# Mutating a minibinder against an NADP-dependent oxidoreductase domain-containing protein

The target is an NADP-dependent oxidoreductase domain-containing protein.

Target sequence: MEYVELNNGVKMPILGFGVYQIPKEDTKRCVLYAIKVGFRSIDIAQSYFNESEVGDAIVECGVPREELFITNKVWIDNYGYENCKKSVMESLKKLKTDYIDLVLLYQHFADYYGAYRALEDLYHEGKIRAIGVSNFYPDRLSDICLFGRKVVLQSIKLK

Starting minibinder: GRILTIVEVLDPEDNILLTFFAIYPASVSEEKQRRILKELIRRTYEVMEPYGKPLEGDYVEYENKDGNTVRLYKNGDKLEIEENRN

Folding the sequences together gives this model.
Amino acid sequence: MEYVELNNGVKMPILGFGVYQIPKEDTKRCVLYAIKVGFRSIDIAQSYFNESEVGDAIVECGVPREELFITNKVWIDNYGYENCKKSVMESLKKLKTDYIDLVLLYQHFADYYGAYRALEDLYHEGKIRAIGVSNFYPDRLSDICLFGRKVVLQSIKLK
Amino acid sequence: GRILTIVEVLDPEDNILLTFFAIYPASVSEEKQRRILKELIRRTYEVMEPYGKPLEGDYVEYENKDGNTVRLYKNGDKLEIEENRN
């Protein structure tokens, strides 16, 4: 398994699968297939509304949790210190895991600073292993600013 | 920096069915980048195989960080990469 290293030394598998726009009824099956094929990094968001189904796949896949890398994104509606903290704890419950590897925030929305402070506390509590920040409007993977490092985007479409 | 390569599998109406990605240091050699992209595409097609959609048309294209068109194509049982300057 090859990895890219985050700014804080956490290792992220280079190949991953995202659940953007996968309906709830298909999500578990798709995640299980991706893991079976060898994907170990799973990209999700609170705003995709399929976190529980990802959690079901994580439990059933037969791969140890520590070999998986879960990236989540706080939905802008959940910004602010209290709301962000509650929303991440709810995500942990839906995902059926004690921690998330990387949690992303989008800068310059709502109470971003409150959300960031909540993530810092969760990081110190061991509930998340890394915090990421994006300068762009929230959508799928297109804008991962992992501790301020620039990401060059390449896009391939298969029809 | 880093490079994020996203593969989106689309239906005939251009809706996204599946999303795959690779994230890796921009400093990796071109040879290693090609190996990563070959593995990403191979695994993507393995997930798609139950849907009956093998690699068709003999190639997949994308634009790299330098603005050049890169083509991944099947040559016998192997995937090959060709880069064309734009």

All structures and binding effects described here are computed rather than measured.

## Variant 1

Problem: What happens when p.Tyr24Asp is made in strand 2 of the starting binder, the initial working design?

Solution: The mutation is predicted to be strongly deleterious. Binder Tyr24 hydrogen-bonds to target Gln154, whereas the aspartate variant cannot be placed reliably on the target. Trading a large aromatic ring for a small charged group may matter more than the hydrogen bond itself. The working design stays.

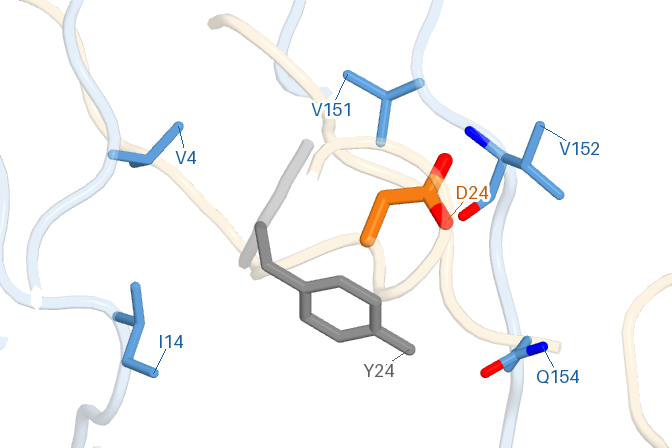
The p.Tyr24Asp variant laid onto the earlier pose, with the old side chain gray, the new one orange and target residues, including Ile14, Val152 and Gln154, blue. Throughout, dashed lines are the polar contacts of just the one model drawn; the description keeps to bonds found in a majority of the models.

## Variant 2

Problem: How does p.Pro12Glu, in a binder loop, compare with the working design?

Solution: It is predicted to be neutral and is not kept. Proline and glutamate both merely graze target Lys159, so the new negative charge gains no salt bridge. Elsewhere, binder Arg2 loses a backbone hydrogen bond to target Lys150 at no evident cost.

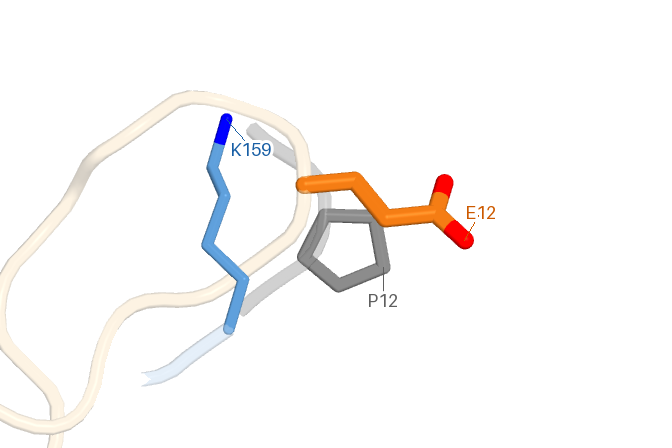
Binder p.Pro12Glu beside target Lys159.

## Variant 3

Problem: Both mutations in p.Phe20Tyr/p.Tyr24Asn lie in binder strand 2. What is their joint effect?

Solution: The variant is a far poorer predicted binder and is discarded. In the working design, Phe20 rests against target Phe17 and Phe39, and Tyr24 bonds to target Gln154. The variant has no dependable pose to compare. A hydroxyl may sit badly among the phenylalanines, and position 24 again loses its ring, but the two effects cannot be separated.

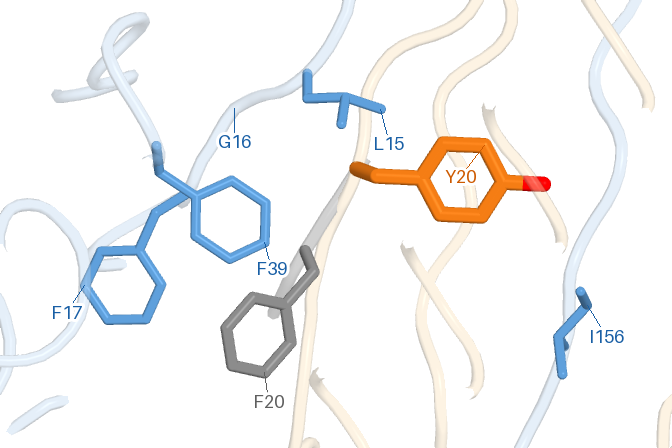
Binder p.Phe20Tyr laid onto the earlier pose, near target Leu15, Phe17 and Phe39.

## Variant 4

Problem: What follows from p.Phe21Leu/p.Ile36Arg, in the binder's strand 2 and helix 1?

Solution: The pair is predicted to weaken binding greatly and is dropped. Binder Phe21 lies against target Gly16, Phe17, Asp43 and Leu141, while binder Ile36 meets target Ile14. No trustworthy arrangement emerges after mutation. Leucine may underfill the ring's space, and arginine brings charge to a nonpolar contact; either could be responsible.

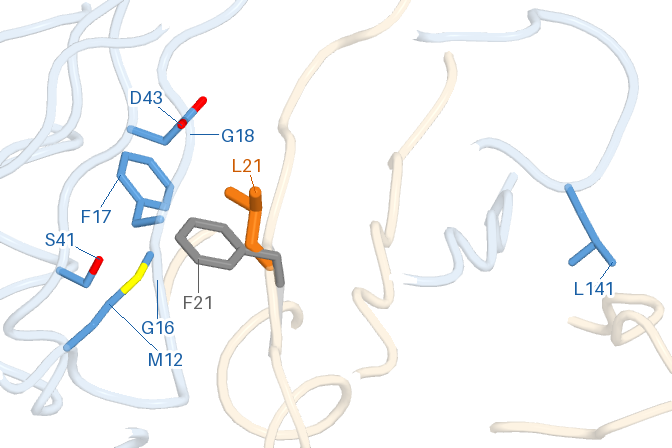
Binder p.Phe21Leu among target Gly16, Phe17, Asp43 and Leu141.

## Variant 5

Problem: How does the binder fare with p.Gly1Asp/p.Arg43Ile, at its N-terminus and in helix 1?

Solution: This combination is predicted to be very harmful, so the working design stands. Binder Arg43 touches target Leu15, Val37, Gly38 and Phe39 and hydrogen-bonds to the Gly38 backbone. Isoleucine retains only Val37 and Phe39. Binder Asp1 only brushes the target, as glycine did. A short, β-branched residue may suit this helical site poorly, though neither mutation is tested alone.

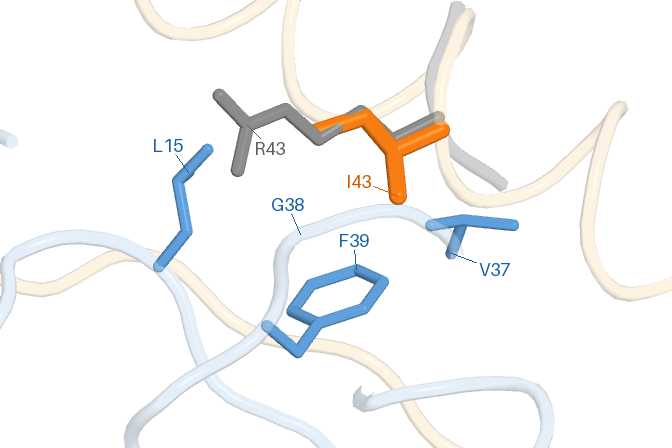
Binder p.Arg43Ile facing target Leu15, Val37, Gly38 and Phe39.

## Variant 6

Problem: What does p.Arg2Tyr do at the start of binder strand 1?

Solution: It is predicted to be neutral and is not adopted. Binder Arg2 hydrogen-bonds to target Asn7 and the Glu5 backbone, but lies near the like charge of target Arg149. Tyrosine removes that repulsion and adds contact with target Val4 and Val151, while giving up Asn7. Binder Tyr24 also loses its bond to target Gln154. The gains and losses plausibly cancel.

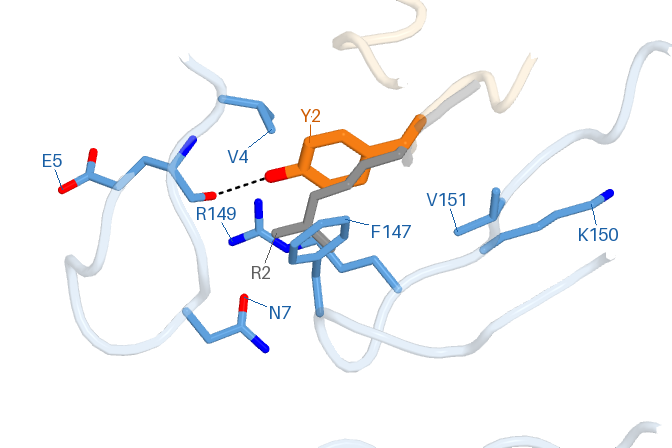
Binder p.Arg2Tyr with target Val4, Glu5, Asn7, Arg149 and Val151.

## Variant 7

Problem: In binder strand 1, p.Glu8Ile exchanges an acidic side chain for a hydrophobic one. With what result?

Solution: Binding is predicted to weaken sharply, and the mutation is rejected. Binder Glu8 forms salt bridges with target Arg140 and Lys157, plus backbone hydrogen bonds with Ile156 and Leu158. Isoleucine makes no lasting contact, and the binder shifts, losing hydrogen bonds as far away as its own Arg2. Charge pairing probably helps align this strand.

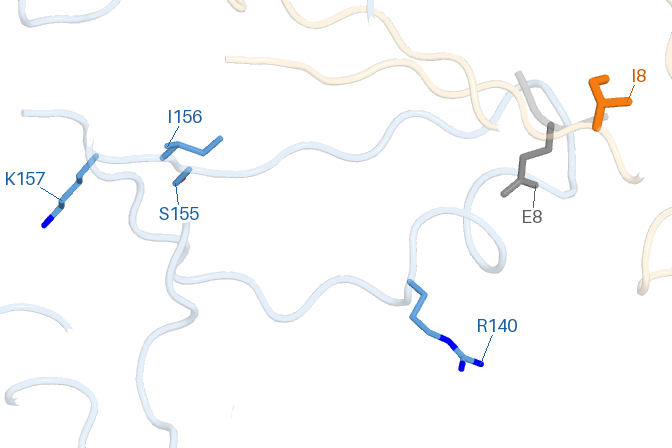
Binder p.Glu8Ile near target Arg140, Ile156 and Lys157.

## Variant 8

Problem: What is the effect of p.Arg2Tyr/p.Lys65Val, in strand 1 and a loop of the binder?

Solution: Together they are predicted to be harmless, without a gain, and neither is kept. Binder Tyr2 repeats its contacts from variant 6. Binder Lys65 skims target Val152, and valine comes only lightly against Val152 and Gln154. Since tyrosine alone is also neutral, the loop mutation appears to add little.

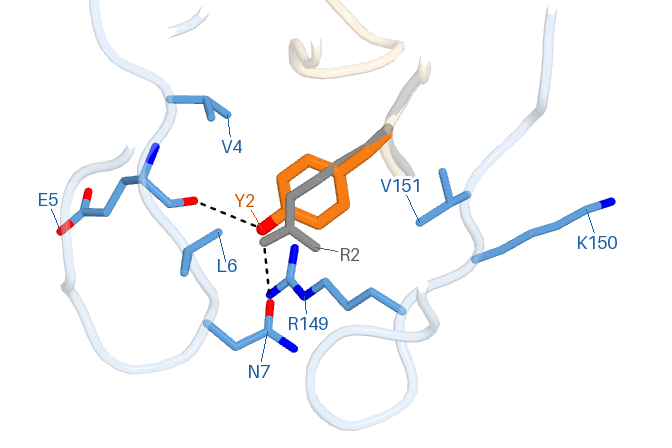
The p.Arg2Tyr mutation of this pair, beside target Val4, Glu5, Arg149 and Val151.

## Variant 9

Problem: How does binder strand 1 respond to p.Val9Lys?

Solution: The variant is a poorer predicted binder and is set aside. Binder Val9 sits against target Leu158, but lysine only grazes target Leu146 in a shifted pose. New backbone bonds, from binder Gly1 to target Ile156 and from binder Ile3 to target Gln154, suggest that the strand has slid. Compact, strand-favoring valine may hold the original alignment better than a flexible, charged residue.

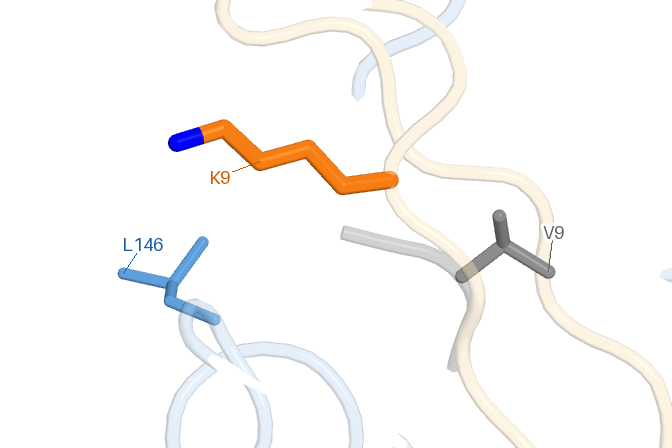
Binder p.Val9Lys near target Leu146, with the old binder laid onto the new pose.

## Variant 10

Problem: What comes of shortening a binder loop side chain with p.Glu80Asp?

Solution: The change is predicted to be neutral, and the working design stays. Neither residue contacts the target persistently, and the charge is conserved, so the interface has little reason to respond.

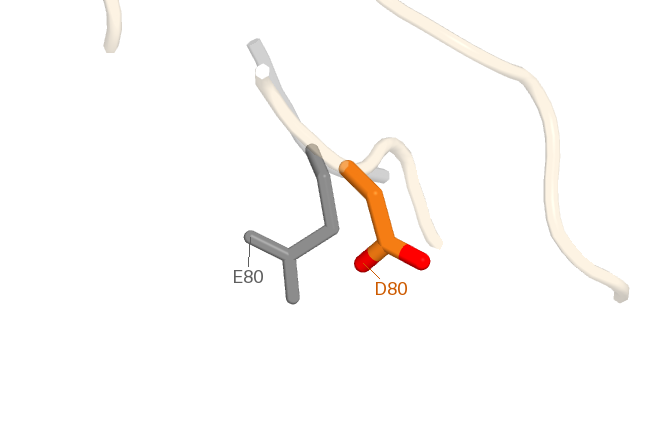
Binder p.Glu80Asp, with no target residue close enough to draw.

## Variant 11

Problem: How does p.Arg2Leu/p.Val47Phe, in binder strand 1 and helix 1, perform?

Solution: It is predicted to strengthen binding and becomes the working design. Binder Val47 touches target Val37 and Phe39. The larger phenylalanine leaves Phe39 but spans Phe17, Cys30, Tyr33, Ala34 and Val37, a largely nonpolar patch. Binder Leu2 keeps the backbone bonds to target Lys150 and Val152 and leans on Val151, shedding arginine's side-chain hydrogen bonds and its repulsion with Arg149. Longer reach at position 47 is a plausible explanation, especially as removing the charge at position 2 gave no gain in variant 6, but neither mutation is isolated.

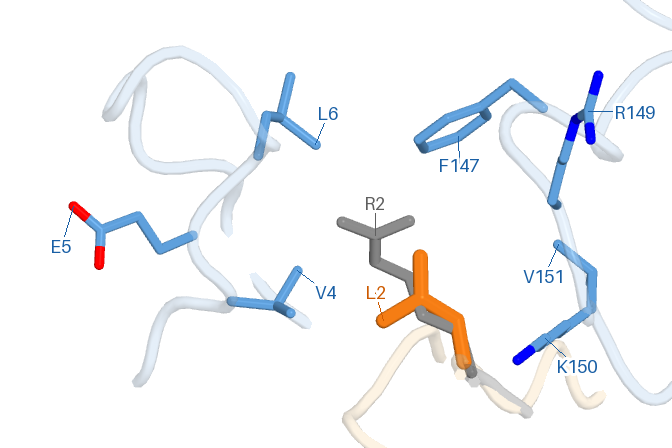
Binder p.Arg2Leu beside target Arg149, Lys150 and Val151.

## Variant 12

Problem: What happens when strand 1 of the new working design receives p.Leu4Met/p.Glu8Arg?

Solution: The pair is predicted to be deleterious and is not retained. Binder Leu4 contacts target Val151 and Leu153, and binder Glu8 pairs with target Lys157. In the variant the binder moves: Met4 makes a backbone bond to target Lys159, and Arg8 scarcely reaches target Tyr20. Reversing the charge opposite Lys157 is a likely cause, consistent with variant 7, although methionine may contribute.

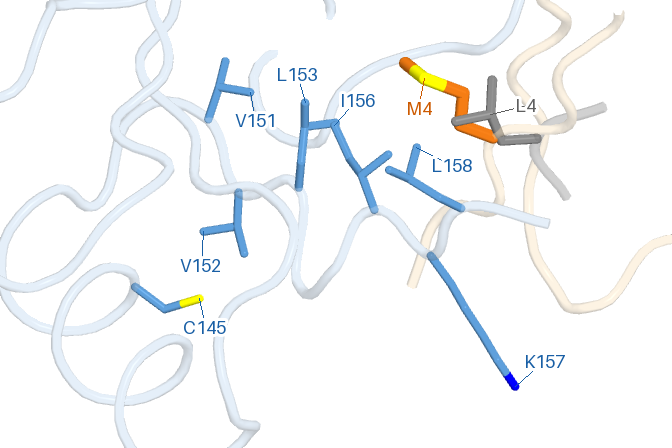
Binder p.Leu4Met with target Val151, Leu153, Lys157 and Leu158.

## Variant 13

Problem: What does p.Pro50Leu do in binder helix 1?

Solution: It is predicted to be beneficial and joins the working design. Proline contacts target Tyr33, while leucine reaches both Tyr33 and Lys36. Neighboring binder Tyr51 now settles against target Arg29 and Cys30, and binder Leu18 against target Ile22, although binder Val9, Ile16 and Tyr24 lose contacts. Leucine restores the backbone NH that proline lacks, so a more regular helix may accompany the added nonpolar surface.

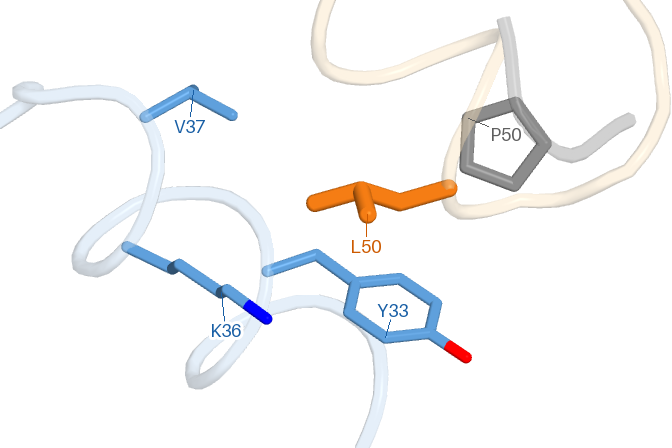
Binder p.Pro50Leu facing target Tyr33, Lys36 and Val37.

## Variant 14

Problem: Binder helix 1 now takes p.Arg43Met/p.Phe47Gln. How does it compare?

Solution: The pair is predicted to be neutral and is not carried forward. Binder Met43 loses arginine's hydrogen bond to the target Val37 backbone but touches Leu15 and Gly38 as well as Val37 and Phe39. Binder Gln47 covers much of phenylalanine's patch and hydrogen-bonds to the target Cys30 backbone. Reach may count for more than charge or aromaticity here, though one mutation could be offsetting the other.

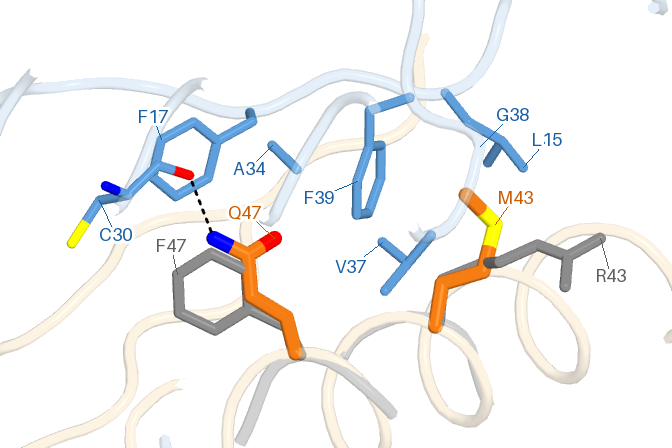
Binder p.Arg43Met/p.Phe47Gln against target Leu15, Phe17, Cys30, Val37 and Phe39.

## Variant 15

Problem: What is the outcome of p.Glu49Asp/p.Glu56Leu, in helix 1 and a loop of the binder?

Solution: Predicted binding is essentially unchanged, so the working design stands. Binder position 49 has no stable target contact with either acid. Binder Glu56 only brushes target Lys159, and losing that glancing contact with leucine seems to cost little.

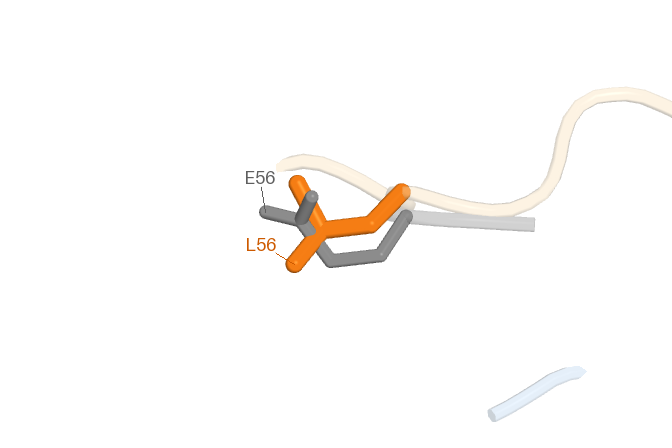
Binder p.Glu56Leu, with no target residue near enough to show.

## Variant 16

Problem: How does p.Leu4Asn, which puts a polar amide in binder strand 1, fare?

Solution: It is predicted to be neutral and is not taken up. Leucine lies against target Ile144 and Leu153, whereas asparagine meets Val151. Both keep the backbone hydrogen bonds to target Val152 and Gln154, suggesting that strand pairing matters more here than a hydrophobic side chain.

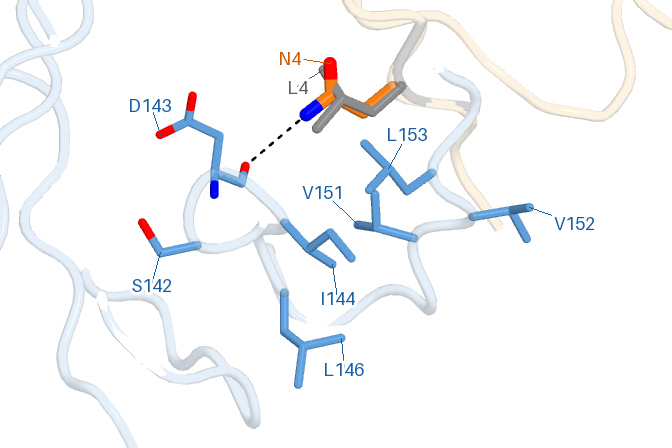
Binder p.Leu4Asn among target Ile144, Val151, Val152 and Leu153.

## Variant 17

Problem: What results from replacing two acidic binder loop residues through p.Glu56Leu/p.Asp66Tyr?

Solution: The variant is neither a better nor a poorer predicted binder, and it is not kept. Binder position 56 skims target Lys159 before and after, while position 66 makes no consistent contact. The added hydrophobic surface apparently finds little to cover.

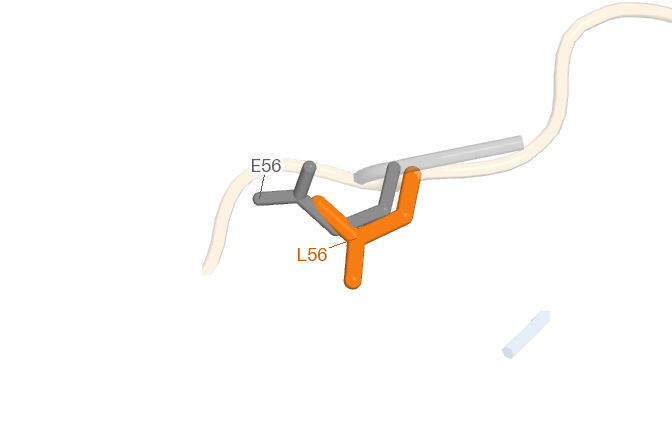
The p.Glu56Leu mutation of this pair, with no target residue within drawing range.

## Variant 18

Problem: What does enlarging a binder strand 2 side chain with p.Ile23Phe do?

Solution: It is predicted to be harmless but no help, leaving the working design in place. Both residues contact target Met12 and form a backbone bond with Ile14. The ring also reaches target Val4 and Val151, and the contacts do not explain why this brings no gain.

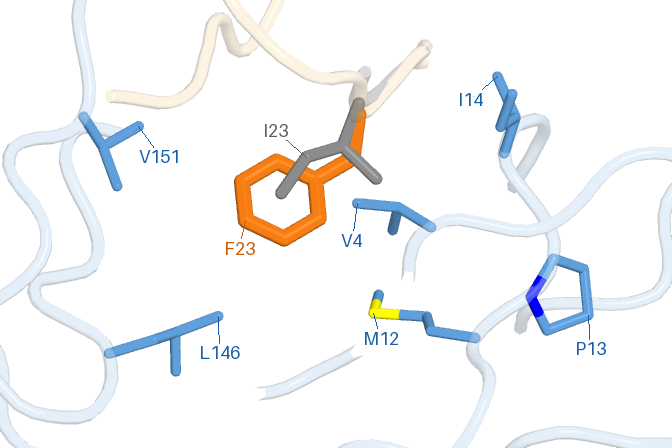
Binder p.Ile23Phe near target Val4, Met12, Ile14 and Val151.

## The resulting design and what the target favors

The best design is variant 13, which carries p.Arg2Leu/p.Val47Phe/p.Pro50Leu. It is a far better predicted binder than the starting design, with a confidently modelled interface.

Final sequence: GLILTIVEVLDPEDNILLTFFAIYPASVSEEKQRRILKELIRRTYEFMELYGKPLEGDYVEYENKDGNTVRLYKNGDKLEIEENRN

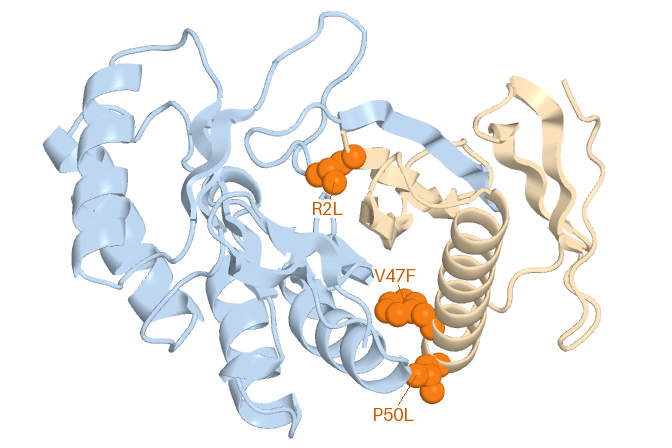
The whole final complex, with the target pale blue, the binder pale orange and the side chains that differ from the start as orange spheres.

The predictions favor a binder anchored by two strands. Binder positions 2, 4, 6, 8 and 10 pair through the backbone with the target stretch from Lys150 to Leu158, while positions 19, 21 and 23 pair with target Gly18, Gly16 and Ile14. On the first strand, they favor glutamate at 8, opposite target Lys157, and valine over lysine at 9. On the second, they favor keeping Tyr24 and, on the evidence of paired mutations only, Phe20 and Phe21. Positions 2, 4 and 23 tolerate some variety when the backbone pairing survives.

On binder helix 1, the predictions favor side chains long enough to cover the target's nonpolar surface around Phe17, Tyr33, Val37 and Phe39. Leucine suits position 50, and Arg43 with Phe47 does about as well as Met43 with Gln47.

They argue against removing the negative charge at 8, or placing lysine at 9 or aspartate at 24. Arginine at 36 and isoleucine at 43 are also suspect, though neither was tested alone. The mutations tried at peripheral binder positions 12, 49, 56, 65, 66 and 80 offer no predicted gain.